# An antibody Fv against a Streptomyces ANTAR domain-containing protein

The starting design was an antibody Fv seated on a mostly helical surface of an ANTAR domain-containing protein from Streptomyces.

Target: MTQHGHERPDGATGSDEEVAEEVAELKEEVAQLQQAVQSHAIVDQAIGLLVGLGQITPAEAWDALREVSMNTNTKLREVAETLIDWGCSGVLPGDIRAELEHRLMQQRRNSQCADVEPPTG

Starting design: VH: QVHLVQSGAEVKKPGASVKVSCKASGYTFTDYYIHWVRQAPGQRLEWMGWINPEKGNKRYSQKFQDRVTITRDTSASTAYMELSSLRSEDTAVYYCALNEDNPRNYYLKIWGQGTMVTVSS VL: DIVMTQSPDSLAVSLGERATINCKSSQNLLSLLFSKNPLAWYQQKPGQPPKLLFYWASTRASGVPDRFSGSGSGTDFTLTISSLQAEDVAVYYCHQNYGLSNTFGGGTKVEIK

A model of the two together, with the target as the first chain:
Amino acid sequence: MTQHGHERPDGATGSDEEVAEEVAELKEEVAQLQQAVQSHAIVDQAIGLLVGLGQITPAEAWDALREVSMNTNTKLREVAETLIDWGCSGVLPGDIRAELEHRLMQQRRNSQCADVEPPTG
Amino acid sequence: QVHLVQSGAEVKKPGASVKVSCKASGYTFTDYYIHWVRQAPGQRLEWMGWINPEKGNKRYSQKFQDRVTITRDTSASTAYMELSSLRSEDTAVYYCALNEDNPRNYYLKIWGQGTMVTVSS
Amino acid sequence: DIVMTQSPDSLAVSLGERATINCKSSQNLLSLLFSKNPLAWYQQKPGQPPKLLFYWASTRASGVPDRFSGSGSGTDFTLTISSLQAEDVAVYYCHQNYGLSNTFGGGTKVEIK
């Protein structure tokens, strides 16, 4: 349940009170949209990390994140945050590590078979 | 300082179940995964599964997944391994183990003393 | 599942001589996440739990004598005891924990010749 109007304006006229109330509602909406954008950015950053580590496509990285989330019963954003934090701290929970390591190997094997070109000289 | 103490030896008949306990001390119980590994007389070590004591999620070896149940009681700092439908081939020493220095769940530094389970008619 | 094959099954070595134990995996163990091999070596004496000797194939665990060394990458790994001592008589196991897989080698029994 969403709450609006954390602070009630004190005023004499309805016009001033209506504007203050509308501003408060818009600020709350902006905050909610900003949080949604940040959540997508976190997941996109984790996808980019996996693309680099696994040499896989972004769609494959997305599938890996989703599978890790499902098989570890961990929210997708939380998995993504954990991977980003791992890049900084070097710590990765064992269940996420095990699932991710398995999924990346499985997907790289498939991608390698499909996309390998002979090296030139 | 980190210590794993297992329950005592058990003698069981075929078709019964056994439940081995592993009490941990000297660290925060939920910080590290607990693995179960068994060894039949004169044979190799066999990994049975692990549990994340914090979340309660677990993974089982494919060989044992139909008969093994790994659980924990966080208030007692104790993990349990139950093996059902026992056969003579299940006669083995059962170990719990963990690595206090590495939350990545890769290798096993601290081992319990082992619990001999004998299955005979 | 990843099969770990140890050789030889048993090894008799004179005191002070070199003992070499090999472990081969059915697939490449180099982790894409860490650029290291999740391969460990354990020593087990009769009636005792295994004792960790090496992890990441070549990283020495605390308290392991300098005469032990671990090496290898990918599919082929080696545990070497440069000068065998009487207390080194044991069974040695390799262990991999790549992804969702956990398997031990069949063991190598080291004895004094």

Numbering runs sequentially along each chain, not by an antibody scheme. Heavy-chain CDR-H1 and CDR-H2 gathered around target D95, while CDR-H3 reached target R97 and E101. The light-chain loops lay along the target helix from R97 to R108 and against W86. All structures and changes in binding here were predicted, not measured.

## Heavy-chain polar contacts and the CDR-L1 patch

Round 1 tried heavy-chain R59->Y in CDR-H2, and computed binding went down sharply. Arginine had formed a salt bridge with target E99 and a hydrogen bond to the backbone of target N71. The variant could not be placed reliably, but losing the charge pair was a plausible cause.

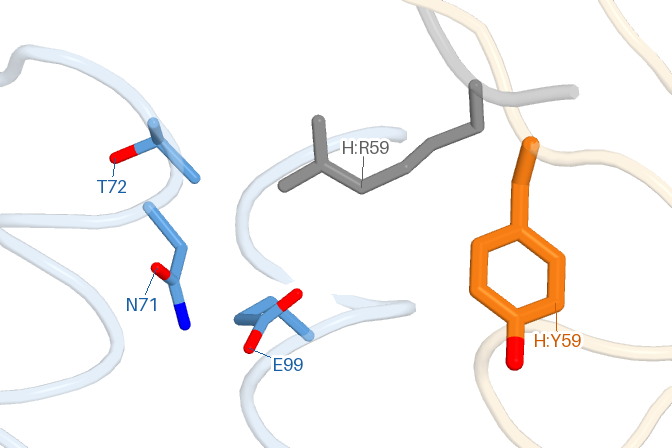
Heavy-chain R59->Y near target N71, T72 and E99, with the old side chain gray, the new one orange and target residues blue. The close-ups each come from a single predicted structure, whose polar contacts are dashed; the text goes by what most predictions agree on, which may be fewer bonds.

In round 2, heavy-chain N105->S in CDR-H3 came out behind in the prediction. Asparagine had bonded to target R97 through its backbone, which serine also has. With the new pose uncertain, the contacts did not explain the loss.

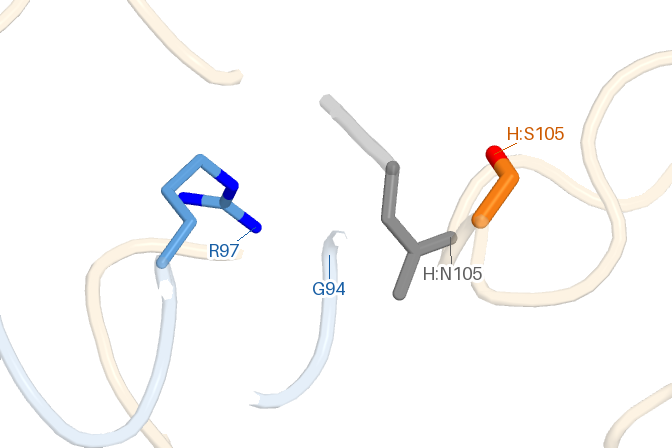
Heavy-chain N105->S beside target G94 and R97.

Round 3, light-chain L33->Y in CDR-L1, was predicted to be very harmful. Leucine had nestled among target W86, L100, E101 and L104, a largely hydrophobic patch. No dependable pose emerged for tyrosine, which may have been too bulky or polar there. The starting design remained the parent.

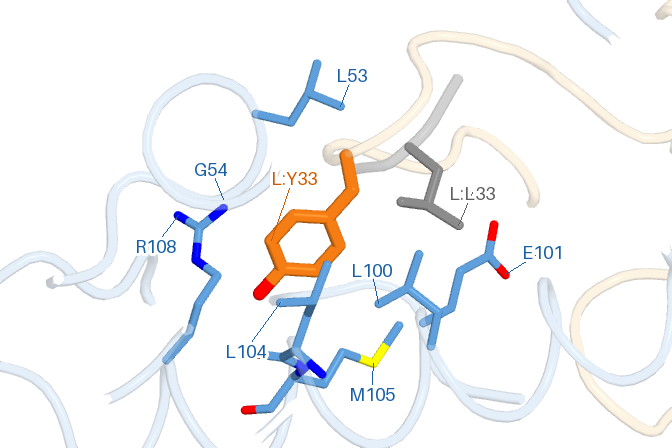
Light-chain L33->Y among target L53, L100, E101 and L104.

## CDR-H3, CDR-H1 and CDR-L3 along the target loop and helix

Round 4 paired heavy-chain P103->G in CDR-H3 with light-chain L100->V in CDR-L3, and the modelled interface deteriorated. Proline had made no lasting contact, and glycine only grazed target L92 to G94 and R97. The shorter valine kept leucine's contacts with target A98 and H102 but lost E99, while light-chain N97 gained a hydrogen bond to target R97. Neither swap could be blamed alone, and both were dropped.

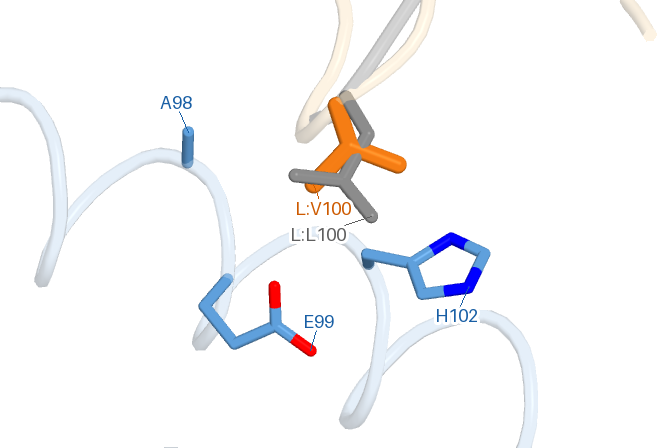
Light-chain L100->V against target A98, E99 and H102.

Round 5 combined heavy-chain Y33->F in CDR-H1 with heavy-chain D101->K in CDR-H3, and computed binding went up. Phenylalanine still rested on target G94 and D95 but gave up tyrosine's hydrogen bonds to D95. Lysine made a backbone-to-backbone hydrogen bond with target G94, where aspartate had held no steady contact.

Nearby, heavy-chain N52 gained a bond to target D95, and heavy-chain K55 moved its salt bridge from target D95 to E78. Heavy-chain Y106 traded its bond to target E101 for one to the L92 backbone. Replacing a negative charge near this acidic surface may have helped, though the round did not separate the swaps. Both entered the parent.

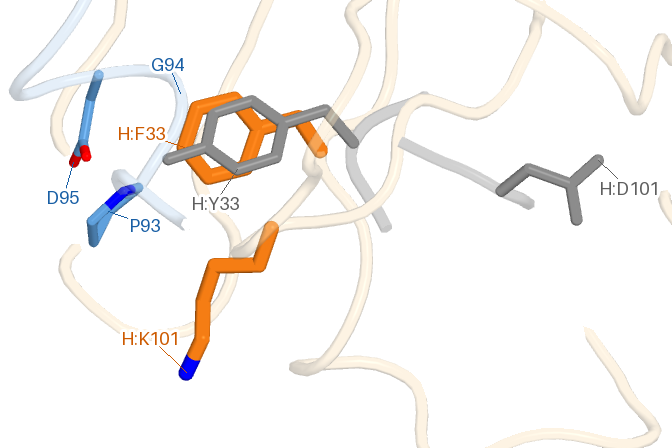
Heavy-chain Y33->F and D101->K around target P93, G94 and D95.

In round 6, light-chain Y98->L in CDR-L3 came out ahead in the prediction and was kept. Tyrosine had leaned on target M105; leucine touched both M105 and E101 and bonded to target R97 through its backbone. Light-chain L32 gained contact with target M105 and a backbone bond to E101, as light-chain G99 lost its own bond to that glutamate. A wholly nonpolar side chain may have better suited the neighbouring methionine.

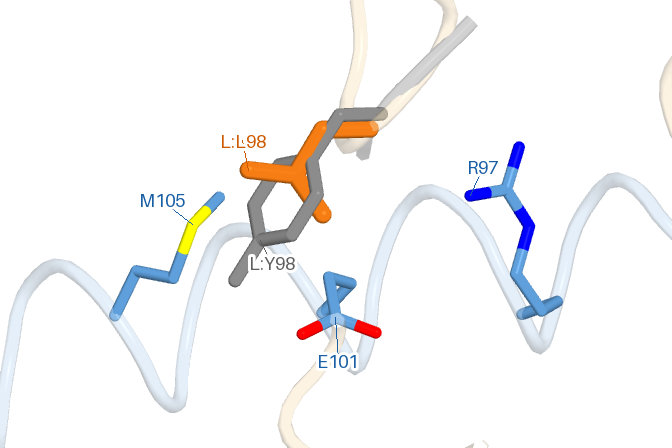
Light-chain Y98->L with target R97, E101 and M105.

Round 7 made heavy-chain P103->S, and the modelled interface improved. In the parent, proline had only brushed target G90, V91 and L92. Serine formed a backbone-to-backbone hydrogen bond with L92, and adjacent heavy-chain R104 gained a bond to the target S89 backbone and contact with G90. Unlike proline, serine has a backbone NH and no constraining ring, which probably let the two loops pair. The swap was carried forward.

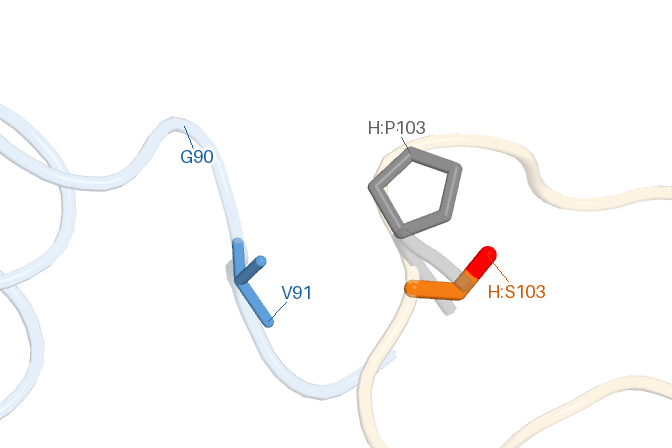
Heavy-chain P103->S next to target G90 and V91.

## Side chains facing target D95, R97 and M105

Round 8, heavy-chain W50->F in CDR-H2 with light-chain P38->V in CDR-L1, was predicted to be harmless but brought no gain. The smaller ring lay against target D95 as tryptophan had. Valine skimmed target R97, where proline had lacked a stable contact, and heavy-chain N102 picked up contact with target V91. The parent stayed as it was.

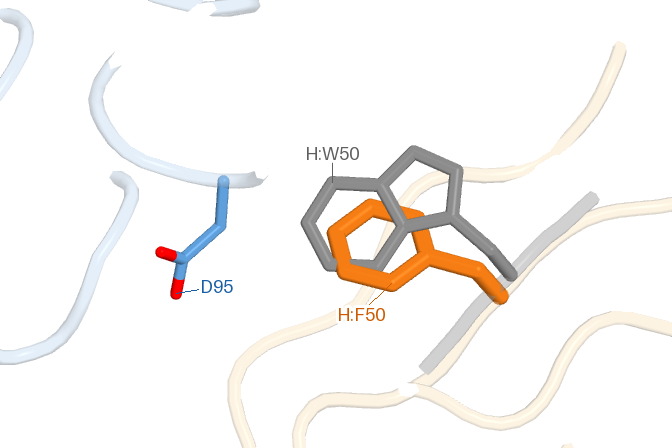
Heavy-chain W50->F beside target D95.

With light-chain L98->F in round 9, computed binding held about level, and leucine was retained. Phenylalanine kept the packing against target E101 and M105 but lost the backbone bond to R97. That suggested nonpolar packing mattered more than this bond, and that the original tyrosine's drawback lay in its hydroxyl.

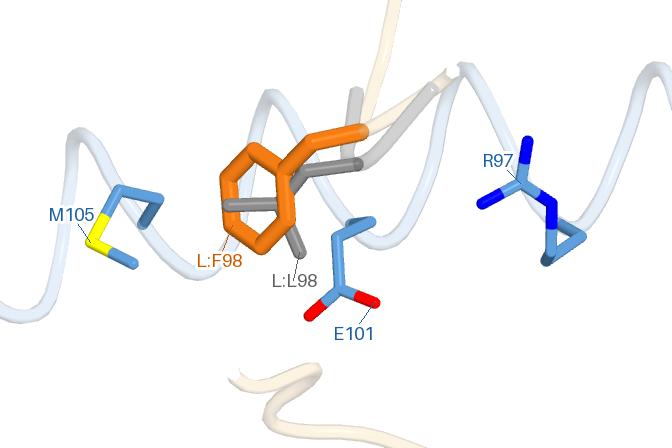
Light-chain L98->F with target R97, E101 and M105.

Round 10 joined heavy-chain F33->Y to light-chain P38->V, and the pair came out behind in the prediction. Tyrosine kept the ring's contacts with target G94 and D95, adding hydrogen bonds to both backbones and the D95 side chain. Valine again only grazed target R97. These contacts did not account for the decline, and neither swap was kept.

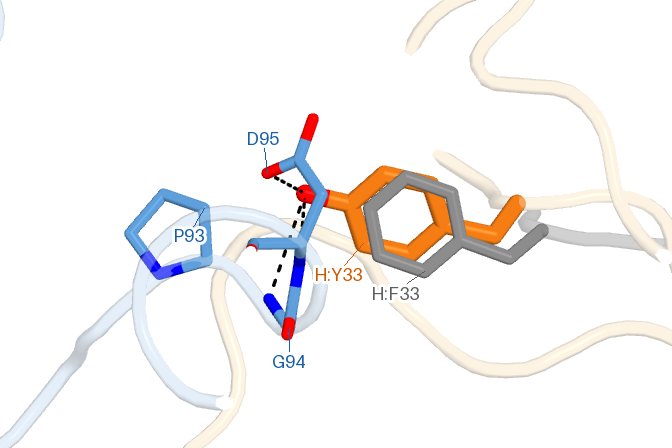
Heavy-chain F33->Y near target P93, G94 and D95.

Round 11 tried heavy-chain F33->Y alone, which finished about even with the parent in the prediction and was not adopted. The same hydrogen bonds appeared, perhaps only repaying the cost of taking the hydroxyl out of water. This pointed to heavy-chain D101->K as the likelier source of round 5's gain. It also implicated light-chain P38->V in round 10, at least in that combination, since round 8 had tolerated it.

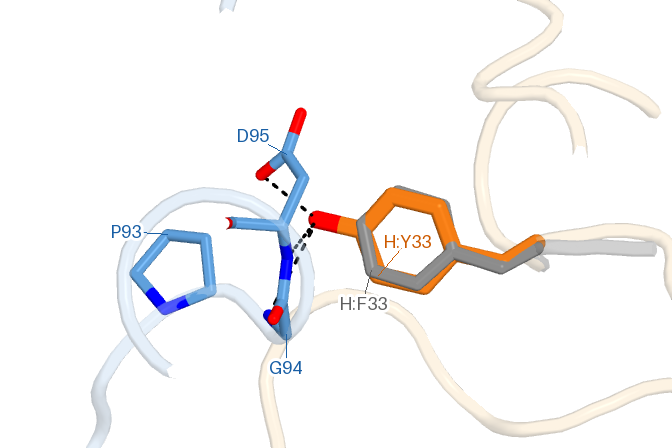
Heavy-chain F33->Y with target P93, G94 and D95.

## CDR-L3 and the heavy-chain loops across the site

Round 12, light-chain L100->E, was predicted to be harmful and was discarded. Leucine had spanned target A98, E99 and H102, whereas glutamate held only H102, albeit with a hydrogen bond. Heavy-chain K55 lost its hold on target N73 and light-chain L32 its bond to target E101, although light-chain L33 gained contact with target L104. Reduced packing and a negative charge near target E99 were likely costs.

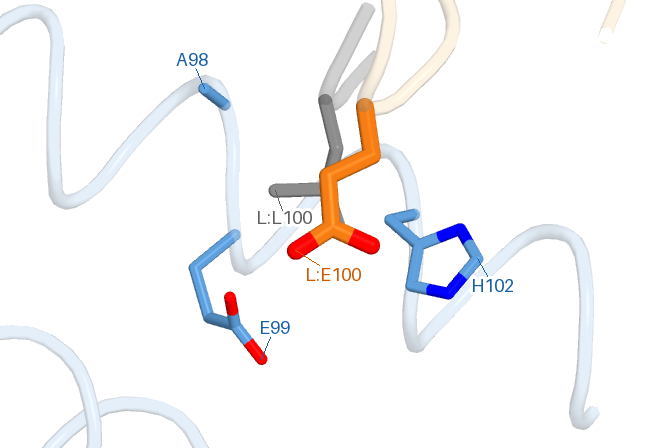
Light-chain L100->E against target A98, E99 and H102.

After heavy-chain K55->S in round 13, the modelled interface deteriorated severely. This CDR-H2 lysine had rested on target N73 and bonded to it through the backbone, while hydrogen-bonding to T74 and forming a salt bridge with E78. Serine made only glancing contact with target D95, apparently lacking the reach and charge required. New contacts from heavy-chain N57 to the target T72 backbone and from light-chain L33 to target L104 did not compensate, so lysine stayed.

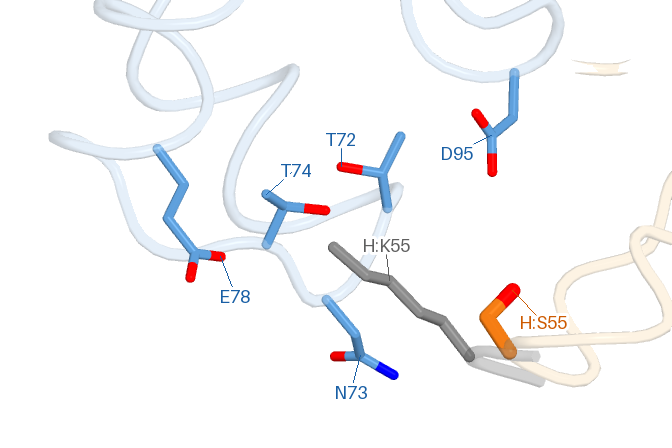
Heavy-chain K55->S among target T72, N73, T74, E78 and D95.

Round 14 combined heavy-chain F33->Y with heavy-chain N99->Q in CDR-H3, leaving computed binding essentially unchanged. Tyrosine again bonded to target G94 and D95, and glutamine just reached G94, where asparagine had made no persistent contact. Light-chain L98 lost contact with target E101, and light-chain L100 with target A98. Gains and losses may have cancelled, and the parent stood.

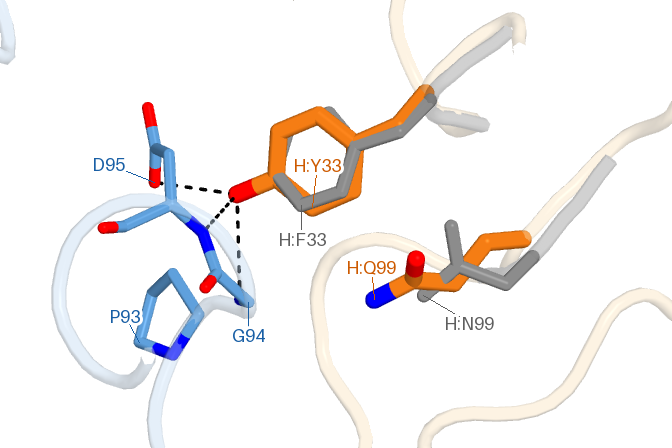
Heavy-chain F33->Y and N99->Q around target P93, G94 and D95.

## The whole interface

The best design came from round 7 and carried heavy-chain Y33->F, D101->K and P103->S with light-chain Y98->L. It came out far ahead of the start in the prediction, with a confidently modelled interface.

Final design: VH: QVHLVQSGAEVKKPGASVKVSCKASGYTFTDYFIHWVRQAPGQRLEWMGWINPEKGNKRYSQKFQDRVTITRDTSASTAYMELSSLRSEDTAVYYCALNEKNSRNYYLKIWGQGTMVTVSS VL: DIVMTQSPDSLAVSLGERATINCKSSQNLLSLLFSKNPLAWYQQKPGQPPKLLFYWASTRASGVPDRFSGSGSGTDFTLTISSLQAEDVAVYYCHQNLGLSNTFGGGTKVEIK

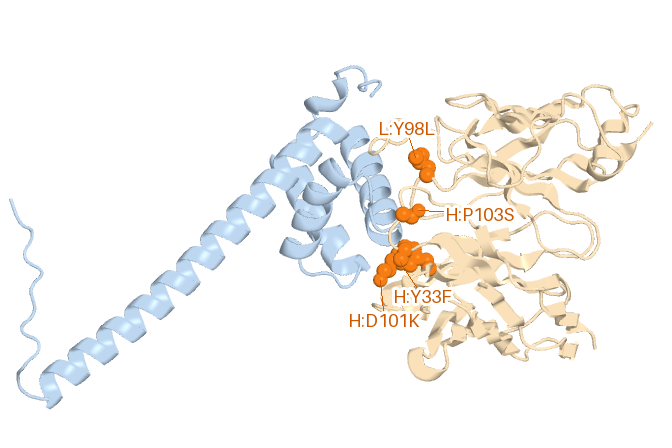
The final complex, with the target pale blue, the binder pale orange and side chains that differ from the start as orange spheres.

The predictions favored long, positive side chains at heavy-chain 55 and 59, facing target E78 and E99. They also favored a CDR-H3 whose backbone paired with target G94 and L92, as it did with heavy-chain K101 and S103. At heavy-chain 33, either phenylalanine or tyrosine served against target G94 and D95.

Along the helix, the models preferred nonpolar packing: leucine at light-chain 33 by target W86, leucine or phenylalanine at light-chain 98 by target M105, and leucine at light-chain 100 across target A98 to H102. They argued against tyrosine at light-chain 33 or 98 or heavy-chain 59, serine at heavy-chain 55 or 105, proline at heavy-chain 103, and glutamate at light-chain 100. Extra hydrogen bonds alone did not reliably raise predicted binding.